# Fitting a nanobody to a loop-rich site on valyl-tRNA synthetase

A surface made of loops, strands and the end of a helix poses a mixed chemical problem. Its hydrocarbon side chains favor nonpolar partners, while its charges and exposed backbone need hydrogen bonds to replace the water a binder displaces. Here the surface belonged to a sequence from Bacteroidia valyl-tRNA synthetase, possibly a single domain, and the binder was a nanobody (VHH). Nothing was measured: all structures and effects on binding came from a predictive model.

Target: MIKHIVMFKLIDFPSAEEKLAKMQEIKERLEALKEKIDYLRAIRVDFNVNPVESWDLILTTELDSLEDVARYAAHPDHVAVSKEVIAAVKADRACVDYSF

Starting nanobody: QVQLVESGGGLVQAGGSLRLSCAASGYTDSIASSGWFRQAPGKEREGVAAMNNENGYTLYADSVKGRFTISRDKGKNTVYLQMDSLKPEDTATYYCAAILIRSGSPDGRHWGQGTQVTVSS

Structure prediction before any mutation:
């Protein structure tokens, strides 16, 4: 089984309130994929709480294989969230996939 | 390393316009986001405008929407803040900021030295 972990760093926002609202929207849209992608075993988004760290949020997903990670990445509903919500405000992305 | 230098500040009457520039030098291909912040004496620094440099997506503080415009000249590595219909409450030191891809900076931002904008009533 694969744990697929992605961190996002967002662009600057005029206020902390607007940034948090966007992060909550990202969380809701990504976690809703659980209902739409039947081979997606688990998904959650968590927010960084440590002000001295620069990464804003972490996406944790579980899939059966790296083939399913690729299927998930290309899935139309995932692509829609990525393009419609995340791409506009994403400054950086990091990813690690590990087996467990 | 990235260096950011602001210019274009000055004294202007209320209702007037200014255009601020932020010239970037060094490892500029790593700049993912550009932004403008401001700080009035005795106040905390606040965000004014931000841009995603890859796709041109922009964000503005409510207090400047419709009056200020952030833009970028990619060929000159320069970000602008066009400030129209200026008000005395816009008086502040204006700073440009950049977020870098794969930055080791604790807060992820690099700052310019600032430029003063004074709006007389």
């Amino acid at each position: 089984m694969i744990k697929h972990i992605v961190m996002f760093k967002l662009i600057d926002f005029p206020s902390a309130e607007e940034k948090l609202a966007k992060m909550q929207e990202i969380k809701e849209r990504l976690e809703a994929l659980k209902e739409k992608i039947d081979y997606l075993r688990a998904i959650r988004v968590d927010f960084n709480v440590n002000p001295v760290e620069s990464w804003d949020l972490i996406l944790t997903t579980e899939l059966d294989s790296l083939e399913d990670v690729a299927r998930y990445a290309a899935h139309p509903d995932h692509v829609a969230v990525s393009k419609e919500v995340i791409a506009a405000v994403k400054a950086d992305r990091a990813c690690v996939d590990y087996s467990f | 390393q990235v260096q950011l230098v602001e210019s274009g500040g000055g004294l202007v009457q209320a209702g007037g316009s200014l255009r601020l520039s932020c010239a970037a030098s060094g490892y500029t291909d790593s700049i993912a986001s550009s932004g403008w912040f401001r700080q009035a004496p005795g106040k905390e620094r606040e965000g004014v405008a931000a841009m995603n440099n890859e796709n041109g997506y922009t964000l503005y503080a409510d207090s400047v929407k419709g009056r200020f415009t952030i833009s970028r000249d990619k060929g000159k590595n320069t970000v602008y803040l066009q400030m129209d219909s200026l008000k005395p409450e816009d008086t502040a030191t204006y700073y440009c900021a950049a977020i870098l891809i794969r930055s080791g900076s604790p807060d992820g931002r690099h700052w310019g030295q600032g430029t003063q904008v004074t709006v007389s009533s």

Residues are numbered sequentially along each chain, without an antibody numbering scheme. All mutations were in the binder, whose three variable loops are CDR1, CDR2 and CDR3. Each variant was made from and compared with the reference, the best design up to that point.

## 1. Ile99→Trp + Ser105→His

In CDR3, Ile99 lay against the target's Ile11 and Asp12, while Ser105 grazed target Ser54. Computed binding went down sharply. The model could not place the variant reliably. An indole ring may have been too bulky for position 99, although the histidine could also have contributed.

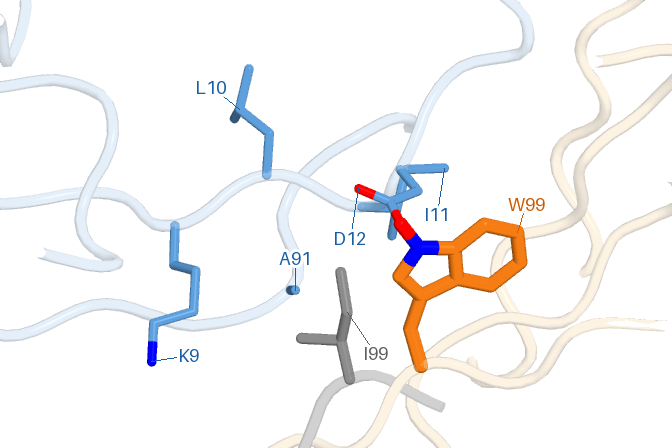
Ile99→Trp near target Lys9, Ile11 and Asp12, with the old side chain gray, the new one orange and target residues blue. These views use one predicted model apiece and draw its polar contacts as dashes; the description keeps to bonds found in a majority of the models.

## 2. Ile99→Arg + Pro106→Gly

Ile99 covered target Ile11 and Asp12, and Pro106, further along CDR3, made a backbone hydrogen bond with target Ser54. The variant ranked lower.

Arg99 touched target Lys9 and Asp12, bonded to the backbone of Leu10 and Ser54, and formed a salt bridge with Asp56. Gly106 added a backbone bond to target Val52, and binder Ser103 bonded to Lys9. However, the arginine left Ile11 and approached the like charge of target Lys19. Those costs, or a looser loop without proline, may have outweighed the new polar contacts.

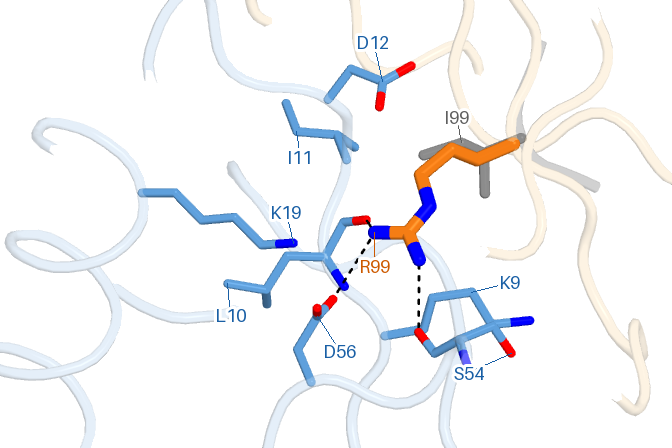
Ile99→Arg among target Lys9, Ile11, Asp12, Lys19 and Asp56.

## 3. Ala50→Lys + Asn52→Ile

In CDR2, Ala50 rested against target Asp12. Asn52 touched target Ile11 and hydrogen-bonded to the backbone of Ala87, Ala88 and Lys90, where a helix ends. This pair ranked far lower, with no dependable arrangement of the complex. Isoleucine cannot make those side-chain hydrogen bonds, and lysine, though opposite in charge to Asp12, may not have fitted an alanine's space.

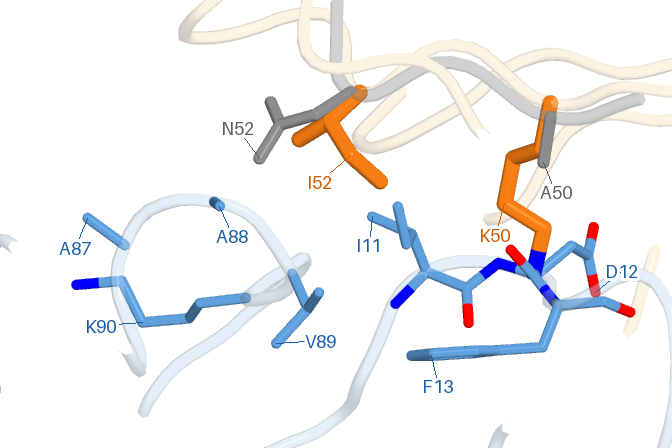
Asn52→Ile and Ala50→Lys, overlaid on the reference pose near target Ile11, Asp12, Ala88 and Lys90.

## 4. Asn52→Arg + Arg102→Leu

Asn52 bonded to the target's helix end, and Arg102 in CDR3 used its backbone to bond to target Asp92. Computed binding fell steeply, and the binder's position became uncertain. Leucine can offer the same backbone bond, so the long arginine at position 52 seemed the likelier cause.

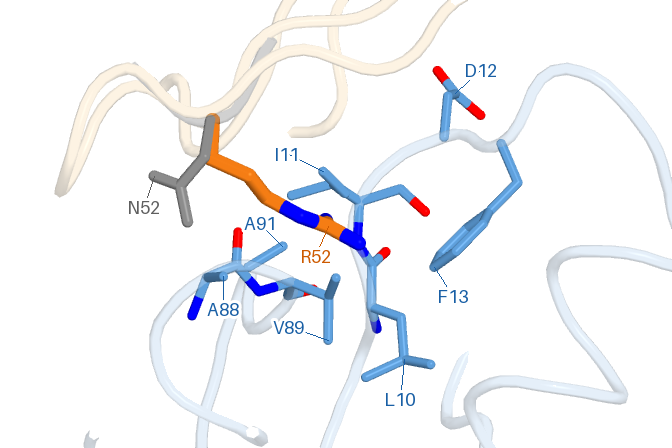
Asn52→Arg, overlaid on the reference pose beside target Ile11, Ala88 and Val89.

## 5. Ser33→Asp + Asn55→Tyr + Ile101→Lys

Ser33 in CDR1 touched target Ile11, Asn55 in CDR2 bonded to the backbone of target Ala87, and Ile101 in CDR3 leaned on target Asp92. The result ranked far below the reference. No convincing complex emerged. Aspartate would have put a negative charge beside nonpolar Ile11 and acidic Asp12, and tyrosine may have broken the Ala87 bond, but the effects could not be separated.

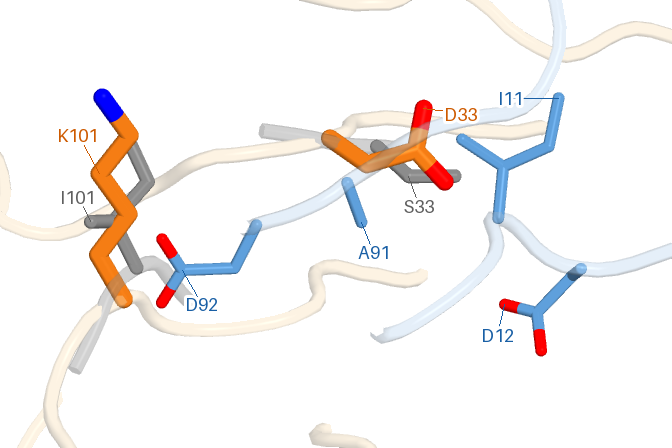
Ser33→Asp and Ile101→Lys with target Ile11, Asp12, Ala91 and Asp92.

## 6. Ile99→Gly + Ile101→Val + Ser105→Ala

These CDR3 residues met target Ile11 and Asp12 (Ile99), Asp92 (Ile101) and, faintly, Ser54 (Ser105). Computed binding went down.

Val101 still reached Asp92, but Gly99 only brushed Asp12 and Ala105 had no lasting contact. Binder Phe37, in the framework, lost touch with Asp12, although Ser33 gained a bond to that residue's backbone. Removing the side chain at 99 probably left Ile11 poorly covered.

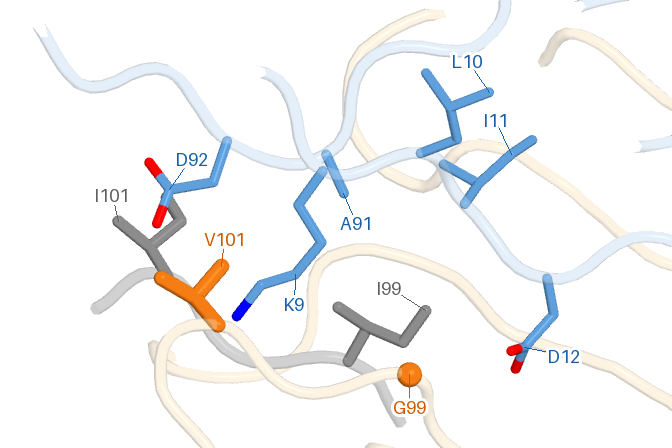
Ile99→Gly and Ile101→Val with target Ile11, Asp12 and Asp92.

## 7. Gly108→Arg + Arg109→Phe

Late in CDR3, Gly108 skimmed target Ser54 and Arg109 formed a salt bridge with target Asp12. The variant ranked much lower and could not be docked with confidence. Phenylalanine would have left Asp12 without its charged partner, and an arginine one position earlier was apparently no substitute.

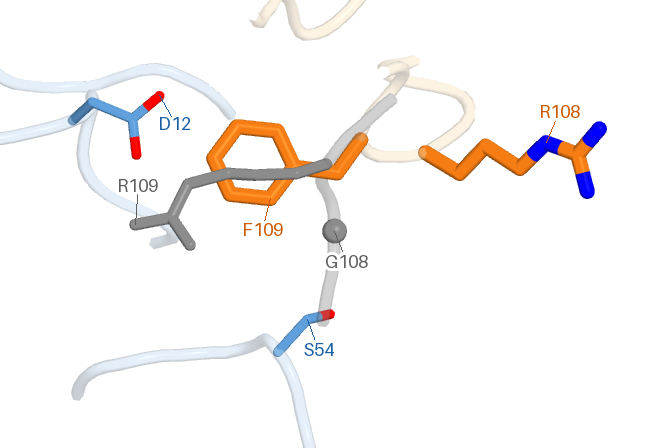
Gly108→Arg and Arg109→Phe, overlaid on the reference pose near target Asp12 and Ser54.

## 8. Ile101→Lys + Gly104→Ser

Ile101 lay against target Asp92, while its CDR3 neighbor Gly104 had no regular partner. Computed binding went up, and this variant became the reference.

Lys101 kept the Asp92 contact without a salt bridge, and Ser104 stayed clear of the target. The gains appeared elsewhere: binder Ser33 bonded to the backbone of target Asp12, Ile99 reached target Lys9, and the backbone of Leu100 bonded to Lys9. Lysine may suit an acidic neighbor, or serine may have steadied the loop. Either way, Lys101 alone was unlikely to explain variant 5.

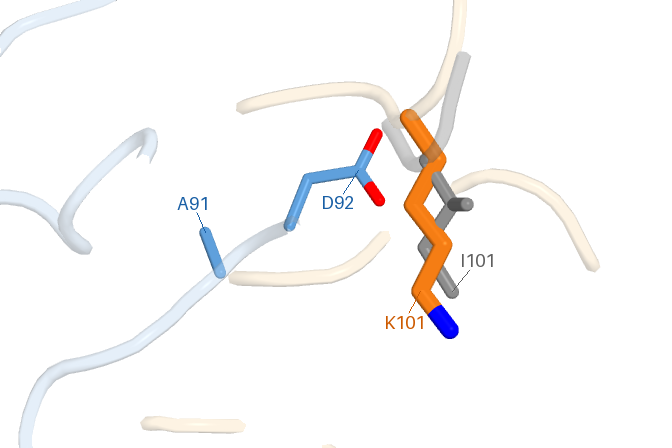
Ile101→Lys beside target Ala91 and Asp92.

## 9. Tyr57→Gln + Gly108→Thr

The ring of Tyr57 in CDR2 covered target Ala88 and Val89, and Gly108 lay just within reach of target Ser54. A large drop in computed binding followed, with no settled placement. Glutamine offers those nonpolar residues no flat face, and branched threonine may have strained CDR3.

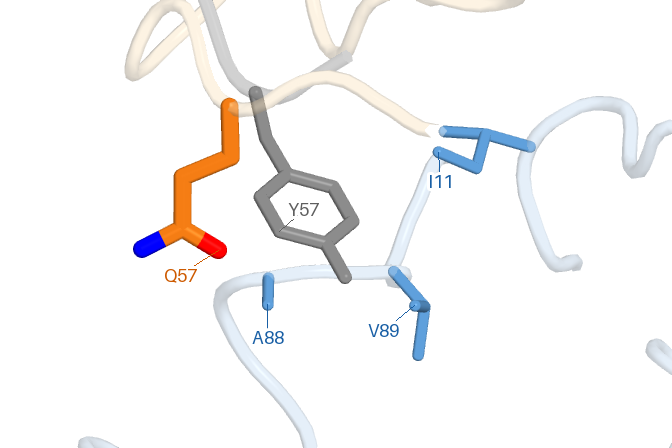
Tyr57→Gln near target Ile11, Ala88 and Val89.

## 10. Ala32→Gly + Asp107→Pro

Ala32 in CDR1 sat against target Ala91, while Asp107 in CDR3 lightly touched target Val52 and Ser54. This variant ranked below the reference.

Gly32 hardly reached Ala91, and Pro107 made no persistent contact. Binder Leu59 gained contact with target Ile11, but Ser33 lost its bond to the Asp12 backbone. The missing methyl group may have loosened CDR1, or proline may have distorted CDR3.

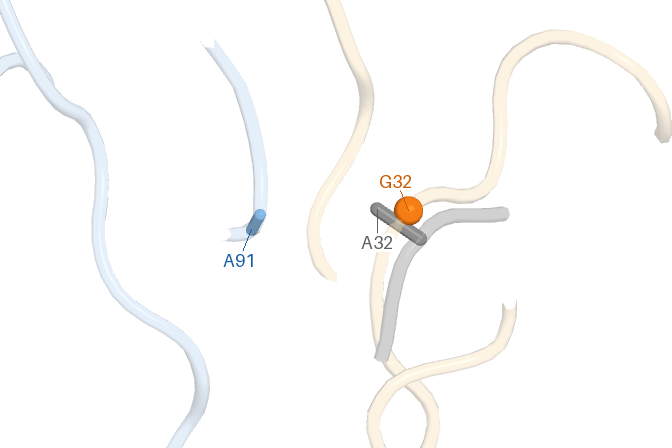
Ala32→Gly opposite target Ala91.

## 11. Tyr57→Asn + Leu100→Phe + Arg102→Tyr

Tyr57 shielded target Ala88 and Val89, while the backbones of Leu100 and Arg102 bonded to target Lys9 and Asp92, respectively. Computed binding went far down, and the model found no trustworthy complex. As in variant 9, an amide had replaced the ring at 57, plausibly exposing the nonpolar patch. The new rings in CDR3 could also have crowded it.

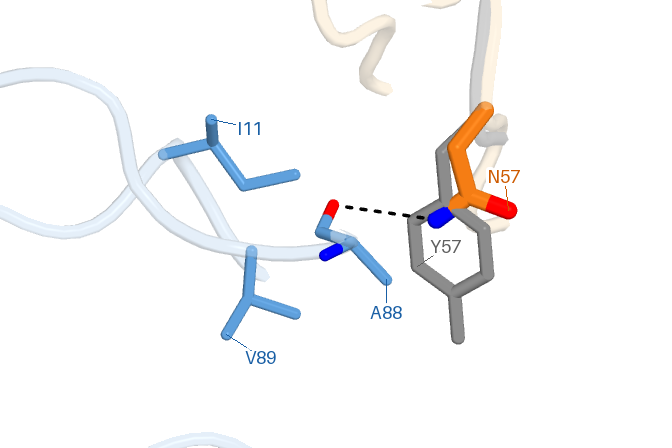
Tyr57→Asn near target Ile11, Ala88 and Val89.

## 12. Tyr57→Phe + Ser103→Val + Gly108→Ser

Tyr57 rested on target Ala88 and Val89. In CDR3, Ser103 and Gly108 made only glancing contact with target Lys9 and Ser54, respectively. The combination ranked higher and was carried forward as the reference.

Phe57 kept the tyrosine's contacts and added target Ile11, suggesting that the ring mattered more than the hydroxyl. Ser108 and the backbone of Val103 both bonded to Lys9. Binder Ser105 now touched target Glu53 and hydrogen-bonded to Ser54. Better nonpolar coverage and a better anchored CDR3 could each have helped.

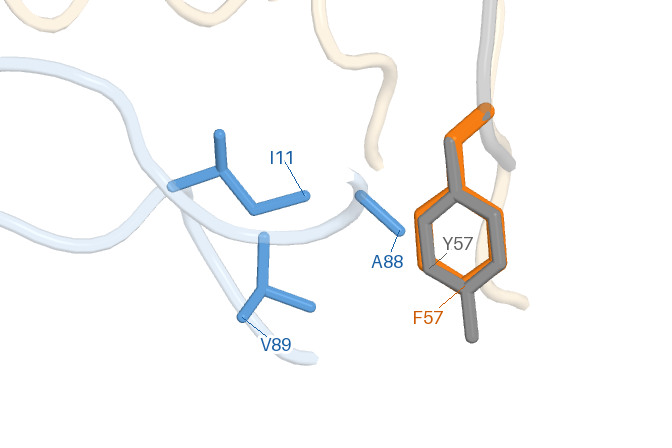
Tyr57→Phe with target Ile11, Ala88 and Val89.

## 13. Ser33→Asp + Asn52→Lys + Leu59→Phe

Ser33 and Asn52 both touched target Ile11, with Ser33 bonding to the backbone of Asp12 and Asn52 to that of Ala88 and Lys90. Leu59 in CDR2 met target Phe13 and Pro14. The variant fell far down the ranking, its position on the target unresolved. Charges crowded around Ile11 were a plausible cause, though the larger ring at 59 could not be excluded.

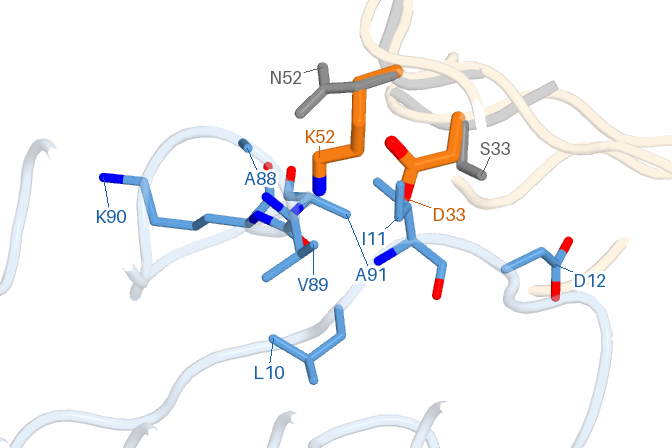
Asn52→Lys and Ser33→Asp, overlaid on the reference pose around target Ile11, Asp12, Ala88 and Lys90.

## 14. Arg102→Gly + Ser105→Gly

Arg102 bonded through its backbone to target Asp92. Ser105 touched target Glu53 and hydrogen-bonded to Val52 and Ser54. Computed binding rose, making this the new reference.

Gly102 preserved the Asp92 bond, which needed no side chain. Gly105 retained only a backbone bond to Ser54, but binder Ser104 gained a hydrogen bond to target Trp55. Glycine permits backbone angles that other residues disfavor, so the loop may have settled with less strain.

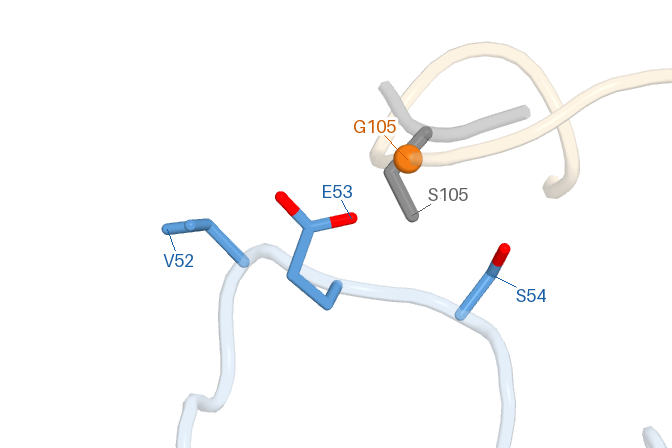
Ser105→Gly beside target Val52, Glu53 and Ser54.

## 15. Asn52→Ser + Ser104→Pro

Asn52 touched target Ile11 and bonded to the backbone of Ala88 and Lys90, while Ser104 bonded to target Trp55. The variant ranked lower.

Ser52 still touched Ile11 but lost the backbone bonds, probably because it was too short. Pro104, with no hydrogen to donate, lost Trp55 and merely grazed target Ser54. Either loss could have explained the decline.

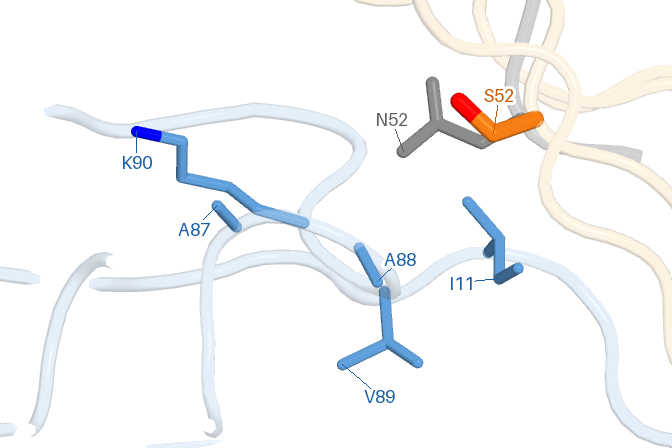
Asn52→Ser near target Ile11, Ala88 and Lys90.

## 16. Asn52→Arg + Phe57→Leu + Pro106→Gln

Asn52 held the target's helix end, Phe57 covered target Ile11, Ala88 and Val89, and Pro106 by now rested on target Val52. Computed binding dropped heavily.

Arg52 touched Ile11 and Ala88 and bonded to the backbone of Ala87 and Lys90, and Gln106 kept the Val52 contact. Leu57, however, scarcely reached the ring's former partners, and binder Asn55 lost its bond to Ala87. Hydrogen bonding from position 52 was apparently not enough when the surrounding fit deteriorated.

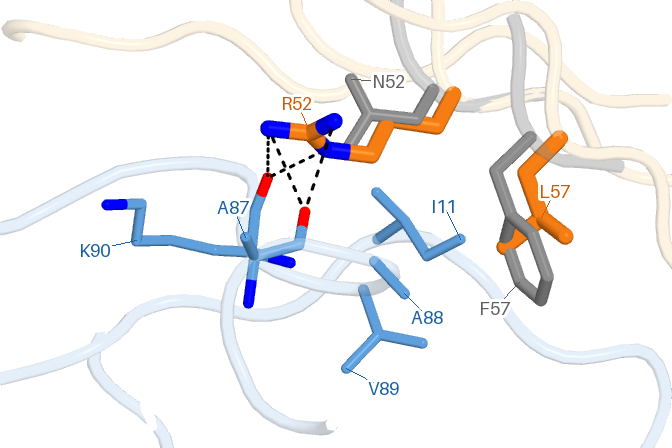
Asn52→Arg and Phe57→Leu with target Ile11, Ala87, Ala88, Val89 and Lys90.

## 17. Asn52→Met + Gly105→Tyr

Asn52 bonded to the backbone of target Ala88 and Lys90, and the backbone of Gly105 bonded to target Ser54. The pair ranked far lower, yielding no reliable structure for the complex. Methionine cannot donate hydrogen bonds as the amide did, and tyrosine may have been too large for that stretch of CDR3.

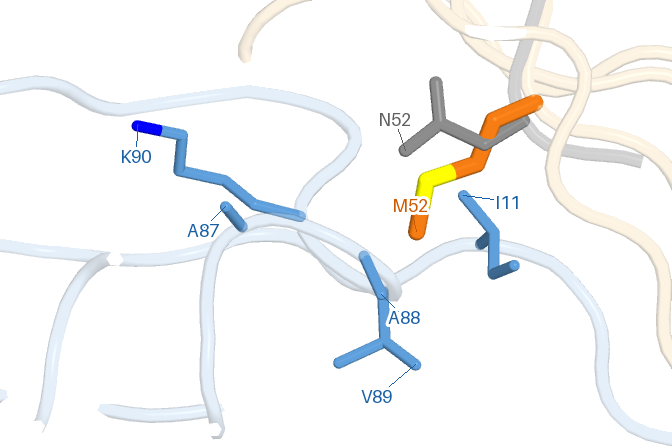
Asn52→Met, overlaid on the reference pose near target Ile11, Ala88 and Lys90.

## 18. Ser33→Ile + Leu100→Ile + Pro106→Lys

Ser33 touched target Ile11 and bonded to the Asp12 backbone, Leu100 made a backbone bond to target Lys9, and Pro106 lay against target Val52. Computed binding went down steeply, and the placement was again uncertain. Isoleucine at 33 added bulk and removed the hydroxyl, while the other mutations may have reshaped CDR3.

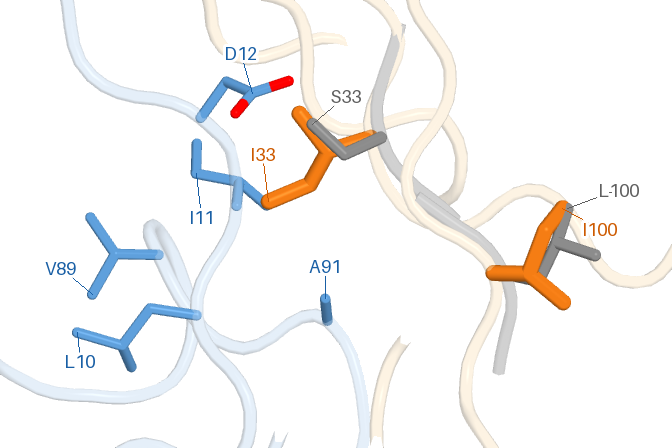
Ser33→Ile and Leu100→Ile, overlaid on the reference pose near target Leu10, Ile11 and Asp12.

## The best design and what the target favors

Variant 14 was the best overall. It ranked far above the start, with a confidently predicted interface, and carried Tyr57→Phe + Ile101→Lys + Arg102→Gly + Ser103→Val + Gly104→Ser + Ser105→Gly + Gly108→Ser.

Final nanobody: QVQLVESGGGLVQAGGSLRLSCAASGYTDSIASSGWFRQAPGKEREGVAAMNNENGFTLYADSVKGRFTISRDKGKNTVYLQMDSLKPEDTATYYCAAILKGVSGPDSRHWGQGTQVTVSS

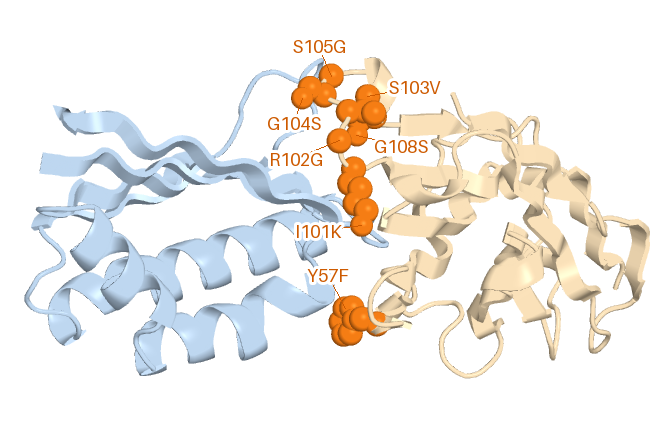
The final complex, with the target pale blue, the binder pale orange and side chains that differ from the start as orange spheres.

No mutation was tested alone, so these preferences are inferences. The predictions favored a close fit around target Ile11 and Asp12: a medium nonpolar residue at binder position 99, small residues at 32, 33 and 50, and Arg109 to pair with the Asp12 charge. Binder Leu59 covered target Phe13 and Pro14, with framework Gly47 bonding to the Pro14 backbone.

At the target's helix end, they favored compact amides at binder positions 52 and 55 for the exposed backbone, and an aromatic ring at 57 over Ile11, Ala88 and Val89. In CDR3, backbone bonds to target Lys9, Ser54 and Asp92 carried much of the interface. The favored loop had glycines at 102 and 105, proline at 106, and serines at 104 and 108 bonding to target Trp55 and Lys9.

The predictions argued against replacing binder Asn52, Ile99 or Arg109, removing the ring at 57, putting charge or bulk at 33, and adding large side chains at 105 or 108.